# Minibinder variants against a methylmalonyl-CoA epimerase

The target was methylmalonyl-CoA epimerase from Chloroflexota.

Target sequence: MSADPQASPCKARHINHVCIAVKDIEETLAFYRNVFGTGEAEVEDIEDQAVRAALVRVGGSQLEFIEPTDPEGGVARFIERRGEGVHHICFEVENLQERLDALADSGVQLIDAAPREGLSGMIGFIHPRATRGVLIELVDADTARR

Starting binder: ETAREALERYLGKVDDGDYTMLYLAFDEEIENNPDLTEEEKREIMEEFKARYAAIIERRAREDR

Predicted complex (target, then binder):
């Protein structure tokens, strides 16, 4: 391993998923299945995130669809303001706590300074001000749900 | 609703488990609040961030 002071503070190993916020998850899953040949997916109720969610594998990665269950929740507010569409992108990284520390030390604005449990594993979010407006989730590769 | 009242409302929802999107929603609401000076925005966001982190830490300990 190089002692390069310009090394990336948070190397992305893999795109774990792209998350898409939708109004009707069953209709959306049917559309993707019929048009793009995606496989069957089960919808799971995630009460503490106020969403219904499904994962659909596409090649070496996956799509995550989320439908809000609380009209006052964050995903519902996202759809109200921005419409249906891409909500966030998740990168798999090695040693998540170390990556979050390195990101903070390099001046990247974080939402989460420490890993927490999320739908994809142990995660943390980067603030979209740091990424040109893209909400980025990081998931620890050792815990990543695939 | 005052900025202080919004802070307590949002933190209550975070304590119920709805984390990232509420963080972002509160951050935006404060940034766009015409009644706050830039210093007031910084102060209330620093309090929110600290209490948000504490809630997440507490819940992580409780889930073990």
């Amino acid at each position: 391993m190089s002692a390069d002071p310009q090394a990336s503070p948070c190397k992305a190993r893999h795109i774990n998923h792209v998350c898409i916020a939708v109004k009707d998850i069953e209709e959306t899953l049917a559309f993707y299945r019929n048009v793009f040949g995606t496989g069957e997916a089960e919808v799971e109720d995630i009460e503490d995130q106020a969403v219904r969610a499904a994962l659909v594998r596409v090649g070496g990665s996956q799509l995550e669809f989320i439908e809000p269950t609380d009209p006052e929740g964050g995903v519902a507010r996202f759809i109200e303001r921005r419409g249906e569409g891409v909500h966030h992108i998740c990168f798999e990284v090695e040693n998540l706590q170390e990556r979050l520390d390195a990101l903070a030390d390099s001046g990247v604005q974080l939402i989460d300074a420490a890993p927490r449990e999320g739908l994809s594993g142990m995660i943390g979010f980067i603030h979209p001000r740091a990424t040109r407006g893209v909400l980025i989730e990081l998931v620890d590769a050792d815990t990543a749900r695939r | 609703e005052t900025a202080r009242e919004a802070l307590e409302r949002y933190l209550g929802k975070v304590d119920d488990g709805d984390y990232t999107m509420l963080y972002l929603a509160f951050d935006e609401e404060i940034e766009n609040n015409p009644d706050l000076t830039e210093e007031e925005k910084r102060e209330i966001m620093e309090e929110f961030k600290a209490r948000y982190a504490a809630i997440i830490e507490r819940r992580a300990r409780e889930d073990r």

All structures and changes in binding were computed, and none was confirmed by measurement.

## Glutamates on helices 2 and 3

With E to Q at position 28, the predicted interaction kept about the strength of the starting design. The glutamate had formed a salt bridge with target R81, which the neutral glutamine only grazed. That bridge apparently contributed little, and the start remained the running best.

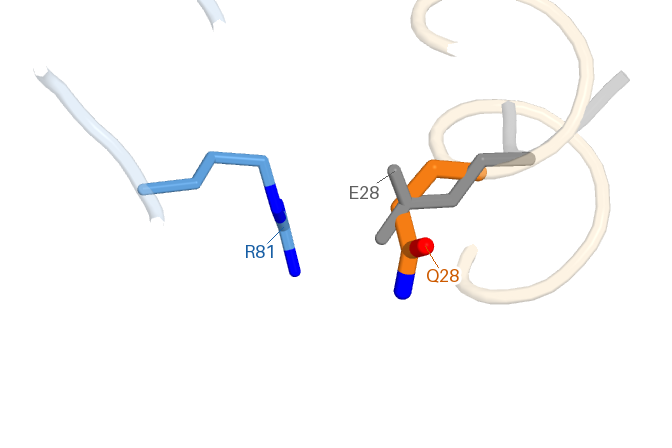
E to Q at position 28 beside target R81, with the old side chain gray, the new one orange and the target blue. Here and below, any dashes link polar atoms that lie close in one sampled model; the discussion ignores those that don't recur across predictions.

The next step assessed E to K at position 46, and the modelled binder performed like the running best. Neither side chain made a lasting target contact from this part of helix 3, and the edit was not kept.

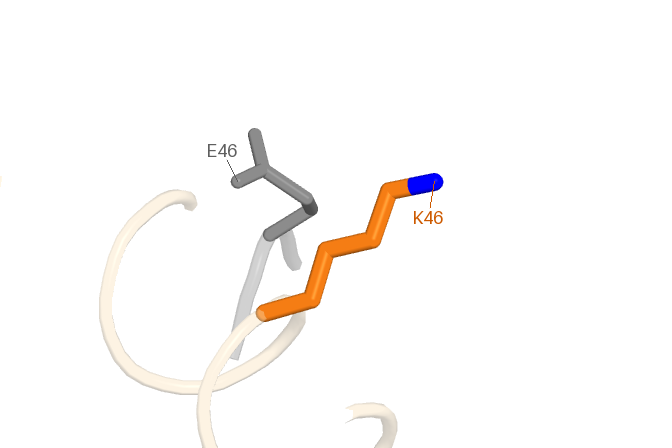
E to K at position 46, with no target residue near enough to draw.

## Helix 2 and the loop before it

For D to M at position 18, the computed verdict was a loss. This loop residue had made a backbone-to-backbone hydrogen bond with target D48, and the variant could not be placed reliably. Methionine has the same backbone, so that contact alone did not explain the result.

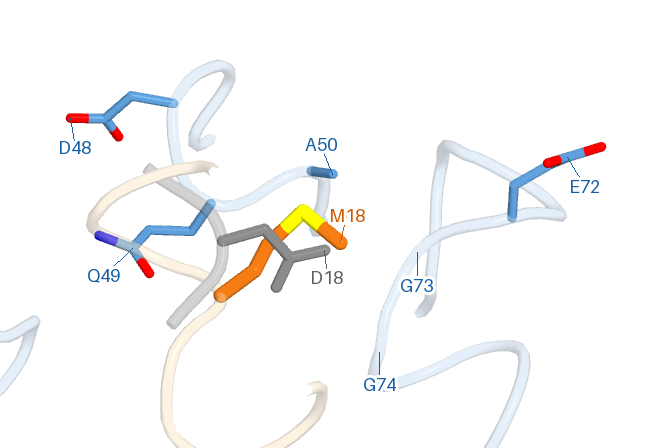
D to M at position 18, near target D48, Q49 and G74.

When the binder took Y to I at position 23, its predicted affinity fell. The tyrosine had rested against target I111, while the isoleucine variant had no dependable binding geometry. A shorter, branched side chain may have been unable to cover the same surface as the ring.

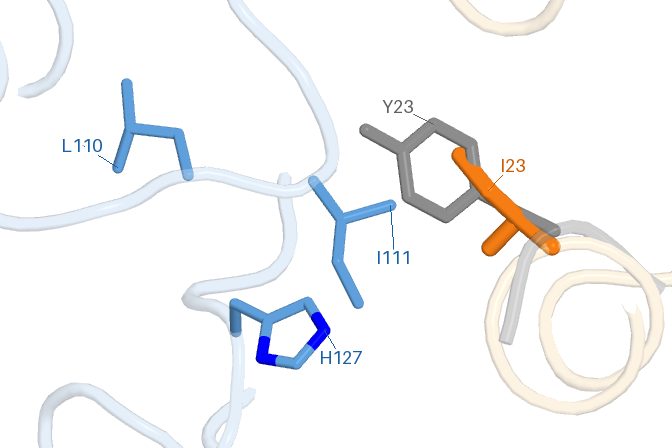
Y to I at position 23, with target L110, I111 and H127.

With T to M at position 20, the modelled interaction stayed about as strong as that of the running best. Methionine still lay against target F125 but gave up threonine's hydrogen bond to target R116. Elsewhere, binder Y52 and I56 lost their packing on target I111 and R116, respectively, while binder E29 gained a salt bridge to target R81 and binder D63 no longer sat near the like charge of target E117. These changes may have cancelled out, and threonine stayed.

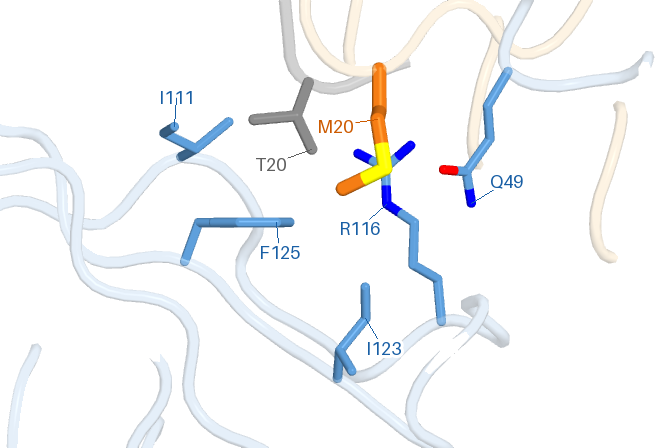
T to M at position 20, with target I111, R116 and F125.

## The flanking helices

Assessed next, I to V at position 56 was predicted to perform like the running best and was not carried forward. Isoleucine had leaned on target R116, which the shorter valine hardly reached. Binder Y19 also lost its packing on that arginine, as binder L24 did on target H127. Binder D63 was again clear of target E117, which perhaps compensated.

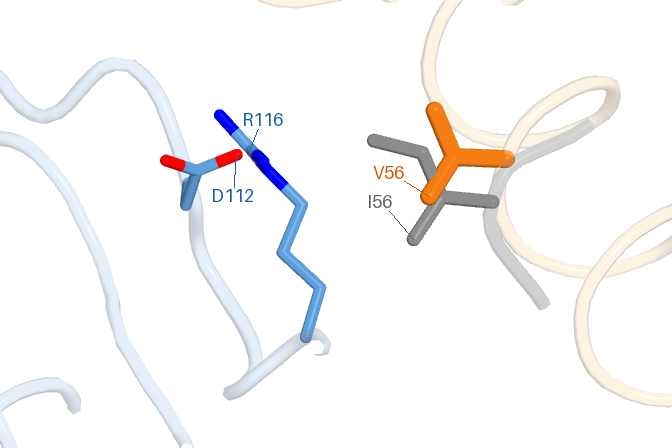
I to V at position 56, near target D112 and R116.

For Y to F at position 10, the computed verdict was neutral. Both rings merely brushed target R77 from helix 1, suggesting that the hydroxyl had little to do at the interface. Tyrosine was retained.

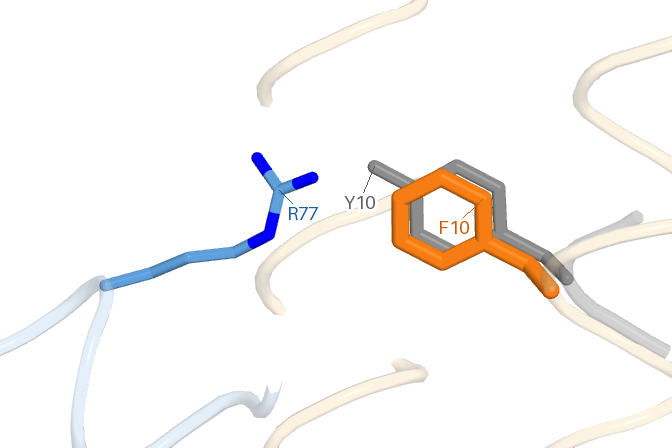
Y to F at position 10, beside target R77.

## Around target R77 and R81

When K to E at position 13 was introduced, predicted affinity held steady. Lysine had only skimmed target D70 and E72, whereas glutamate formed a salt bridge with target R77. An ion pair often barely repays the cost of shedding water, which may have been the case here. The running best was unchanged.

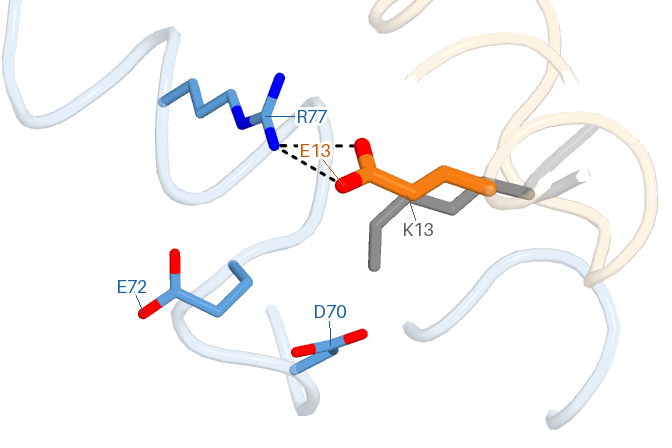
K to E at position 13, with target D70, E72 and R77.

With A to D at position 25, the predicted interaction gained strength over the running best. Alanine had scarcely reached target R77. Aspartate packed against it and formed salt bridges with both it and target R81, a turn further along the same target helix. Placing a carboxylate within reach of both arginines probably accounted for the gain, and D25 was carried forward.

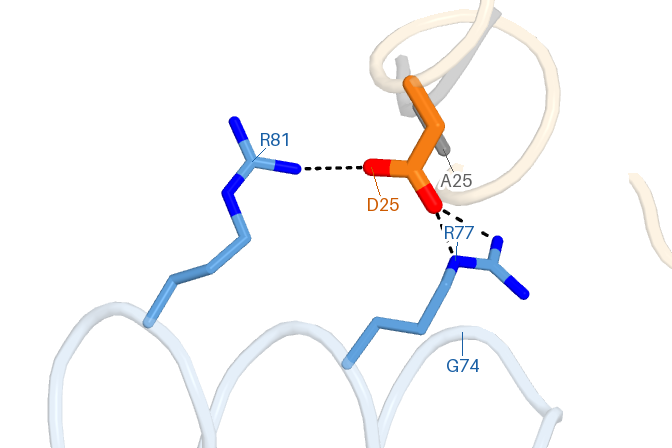
A to D at position 25, with target G74, R77 and R81.

## Around target H127, R129 and I111

Assessed on this new background, D to L at position 27 was predicted to underperform the running best by a wide margin. Aspartate had hydrogen-bonded to target H127 and formed a salt bridge with target R129. Leucine has a similar shape but can do neither, and its complex could not be modelled with confidence.

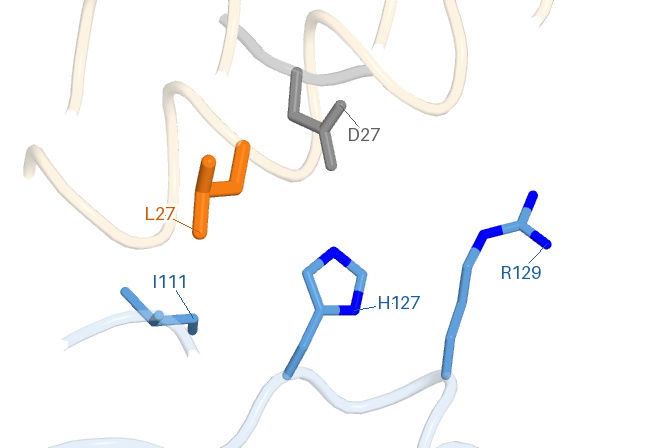
D to L at position 27, with target I111, H127 and R129.

For D to Y at position 27, the computed verdict was a loss. The binder's placement became uncertain. Tyrosine can hydrogen-bond, but a bulky neutral ring was presumably a poor substitute for the carboxylate that had engaged target H127 and R129.

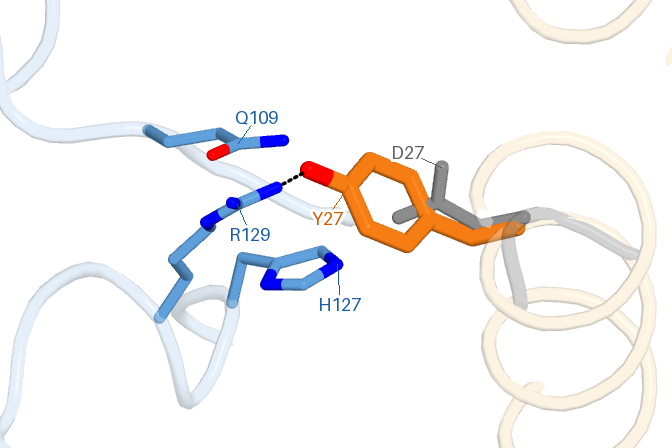
D to Y at position 27, with target Q109, H127 and R129.

When the binder took Y to F at position 52, its predicted affinity fell. In the running best, this helix 3 tyrosine made only glancing contact with target I111, D112 and R116, and the variant gave no trustworthy pose. The hydroxyl seemed to matter, though those light contacts did not show why.

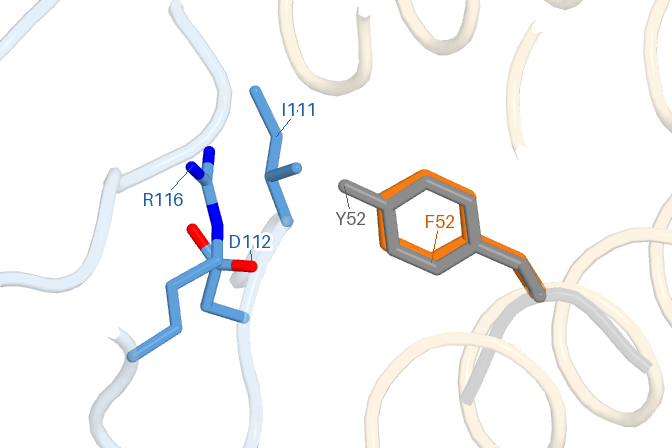
Y to F at position 52, with target I111, D112 and R116.

With D to N at position 27, the modelled interaction lost strength against the running best. No reliable arrangement emerged, although asparagine preserves aspartate's size and can still hydrogen-bond. This pointed to the negative charge, and its pairing with target R129, as an important part of the position's contribution.

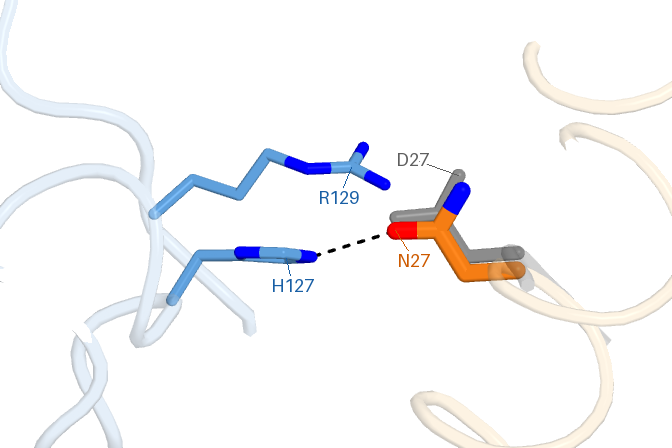
D to N at position 27, beside target H127 and R129.

## The beginning of helix 2

The next step assessed T to K at position 20, and the modelled binder fell far short of the running best. Threonine had hydrogen-bonded to target R116 and nestled against target F125 and L135, while the lysine variant had no convincing placement. Since the long but neutral methionine had been tolerated earlier, the likelier problem was a positive charge on a hydrophobic patch beside an arginine.

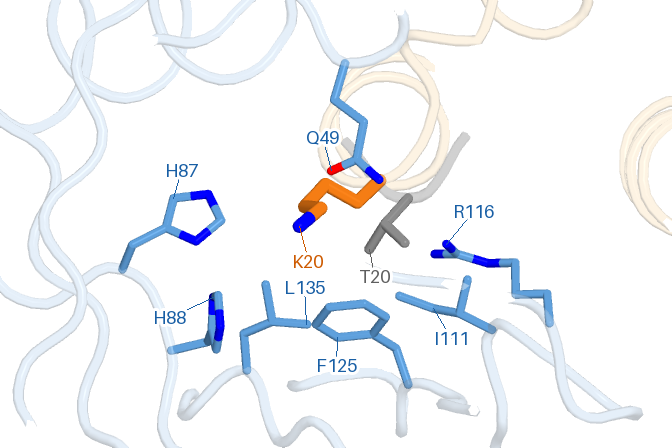
T to K at position 20, with target H87, R116, F125 and L135.

For D to A at position 18, the computed verdict was a loss. In this running best, aspartate only lightly touched target G74 and R77, and the alanine variant's position was uncertain. With large and small nonpolar replacements both faring worse, the aspartate may have been shaping the loop or complementing the nearby positive charge.

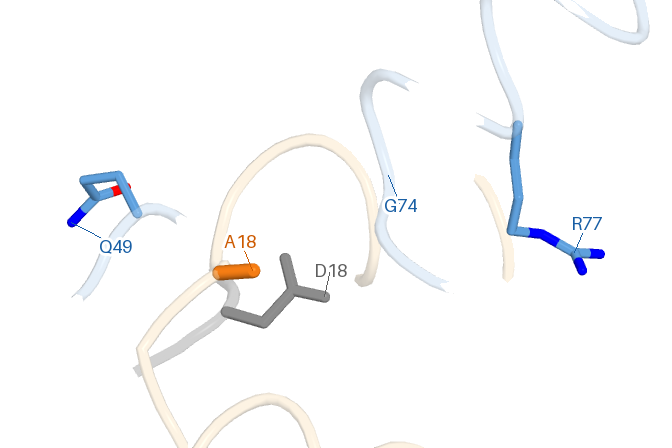
D to A at position 18, with target Q49, G74 and R77.

## The end of helix 3

When D to K at position 63 was introduced, predicted affinity rose sharply. The aspartate had no stable partner in the running best, and in the starting model it had sat near target E117. Lysine formed a salt bridge with target D48, so reversing the charge probably suited this acidic region. The bridge from binder E28 to target R81 was lost, consistent with its being dispensable. K63 joined D25 in the running best.

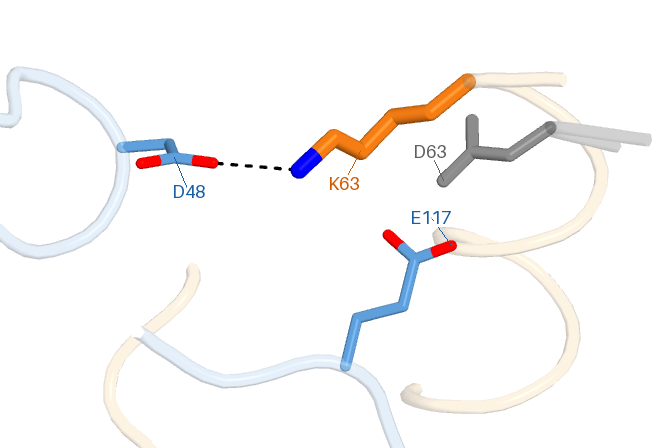
D to K at position 63, with target D48 and E117.

## Along helix 2

With D to G at position 27, the predicted interaction lost a great deal of strength against the running best. Glycine kept neither the hydrogen bond to target H127 nor the bridge to target R129, and its flexibility may also have loosened the helix. Binder D18 meanwhile exchanged a salt bridge with target R77 for a hydrogen bond to the backbone of target G74.

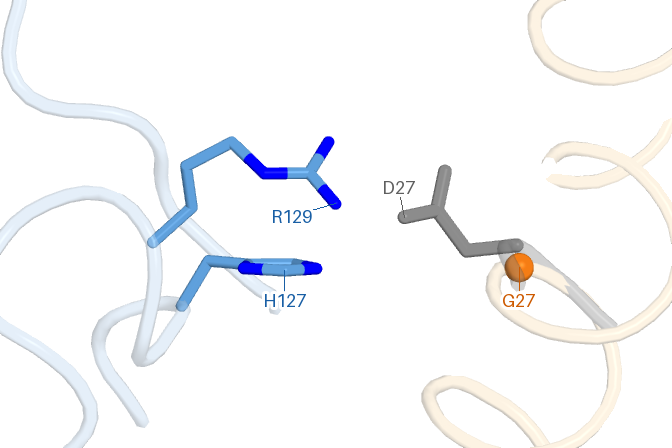
D to G at position 27, beside target H127 and R129.

Assessed next, L to A at position 22 was predicted to outperform the running best by a wide margin, and it was kept. Both side chains only grazed target R77, so direct contact did not explain the gain. Binder Y52, however, acquired a hydrogen bond to target D112. Removing bulk may have let the helices settle differently against the target.

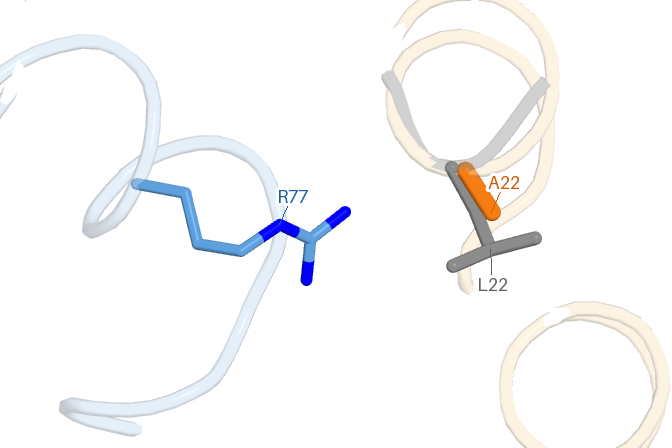
L to A at position 22, beside target R77.

## The whole interface

The overall best design combined A to D at position 25, D to K at position 63 and L to A at position 22. It was predicted to bind far better than the start, and its interface was modelled with confidence.

Final binder: ETAREALERYLGKVDDGDYTMAYLDFDEEIENNPDLTEEEKREIMEEFKARYAAIIERRAREKR

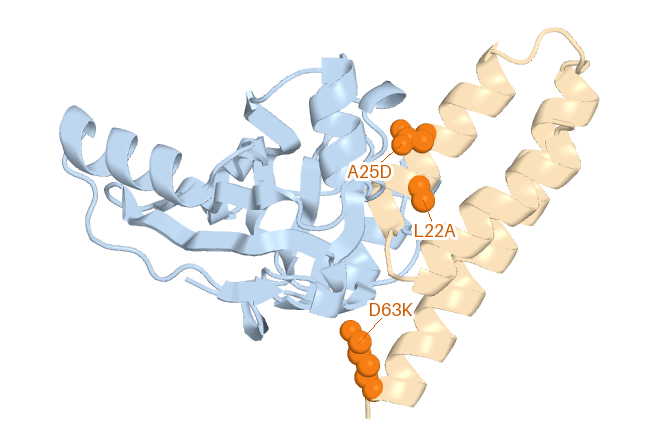
The final complex, with the target pale blue, the binder pale orange and the side chains that differ from the start as orange spheres.

The predictions favored a binder whose helix 2 laid nonpolar surface across the site: M21 against target G74 and H87, the Y23 ring against target I111, and L24 against target I111, H127, P128 and L135. Binder M21 and L24 were never varied, so their roles rested on the models alone. Position 20 suited an uncharged threonine or methionine against target F125, position 22 did better with alanine than leucine, and position 52 favored tyrosine, whose hydroxyl could reach target D112.

Around that core, the predictions favored well-placed complementary charges: binder D27 facing target H127 and R129, binder D25 pairing with target R77 and R81, binder D18 beside target G74 and R77, and binder K63 joining binder R59 at target D48. Salt bridges from positions 13 and 28 made little computed difference. The changes to avoid were removing the carboxylate at 18 or 27, putting lysine at 20, trading the ring at 23 for isoleucine, and dropping the hydroxyl at 52.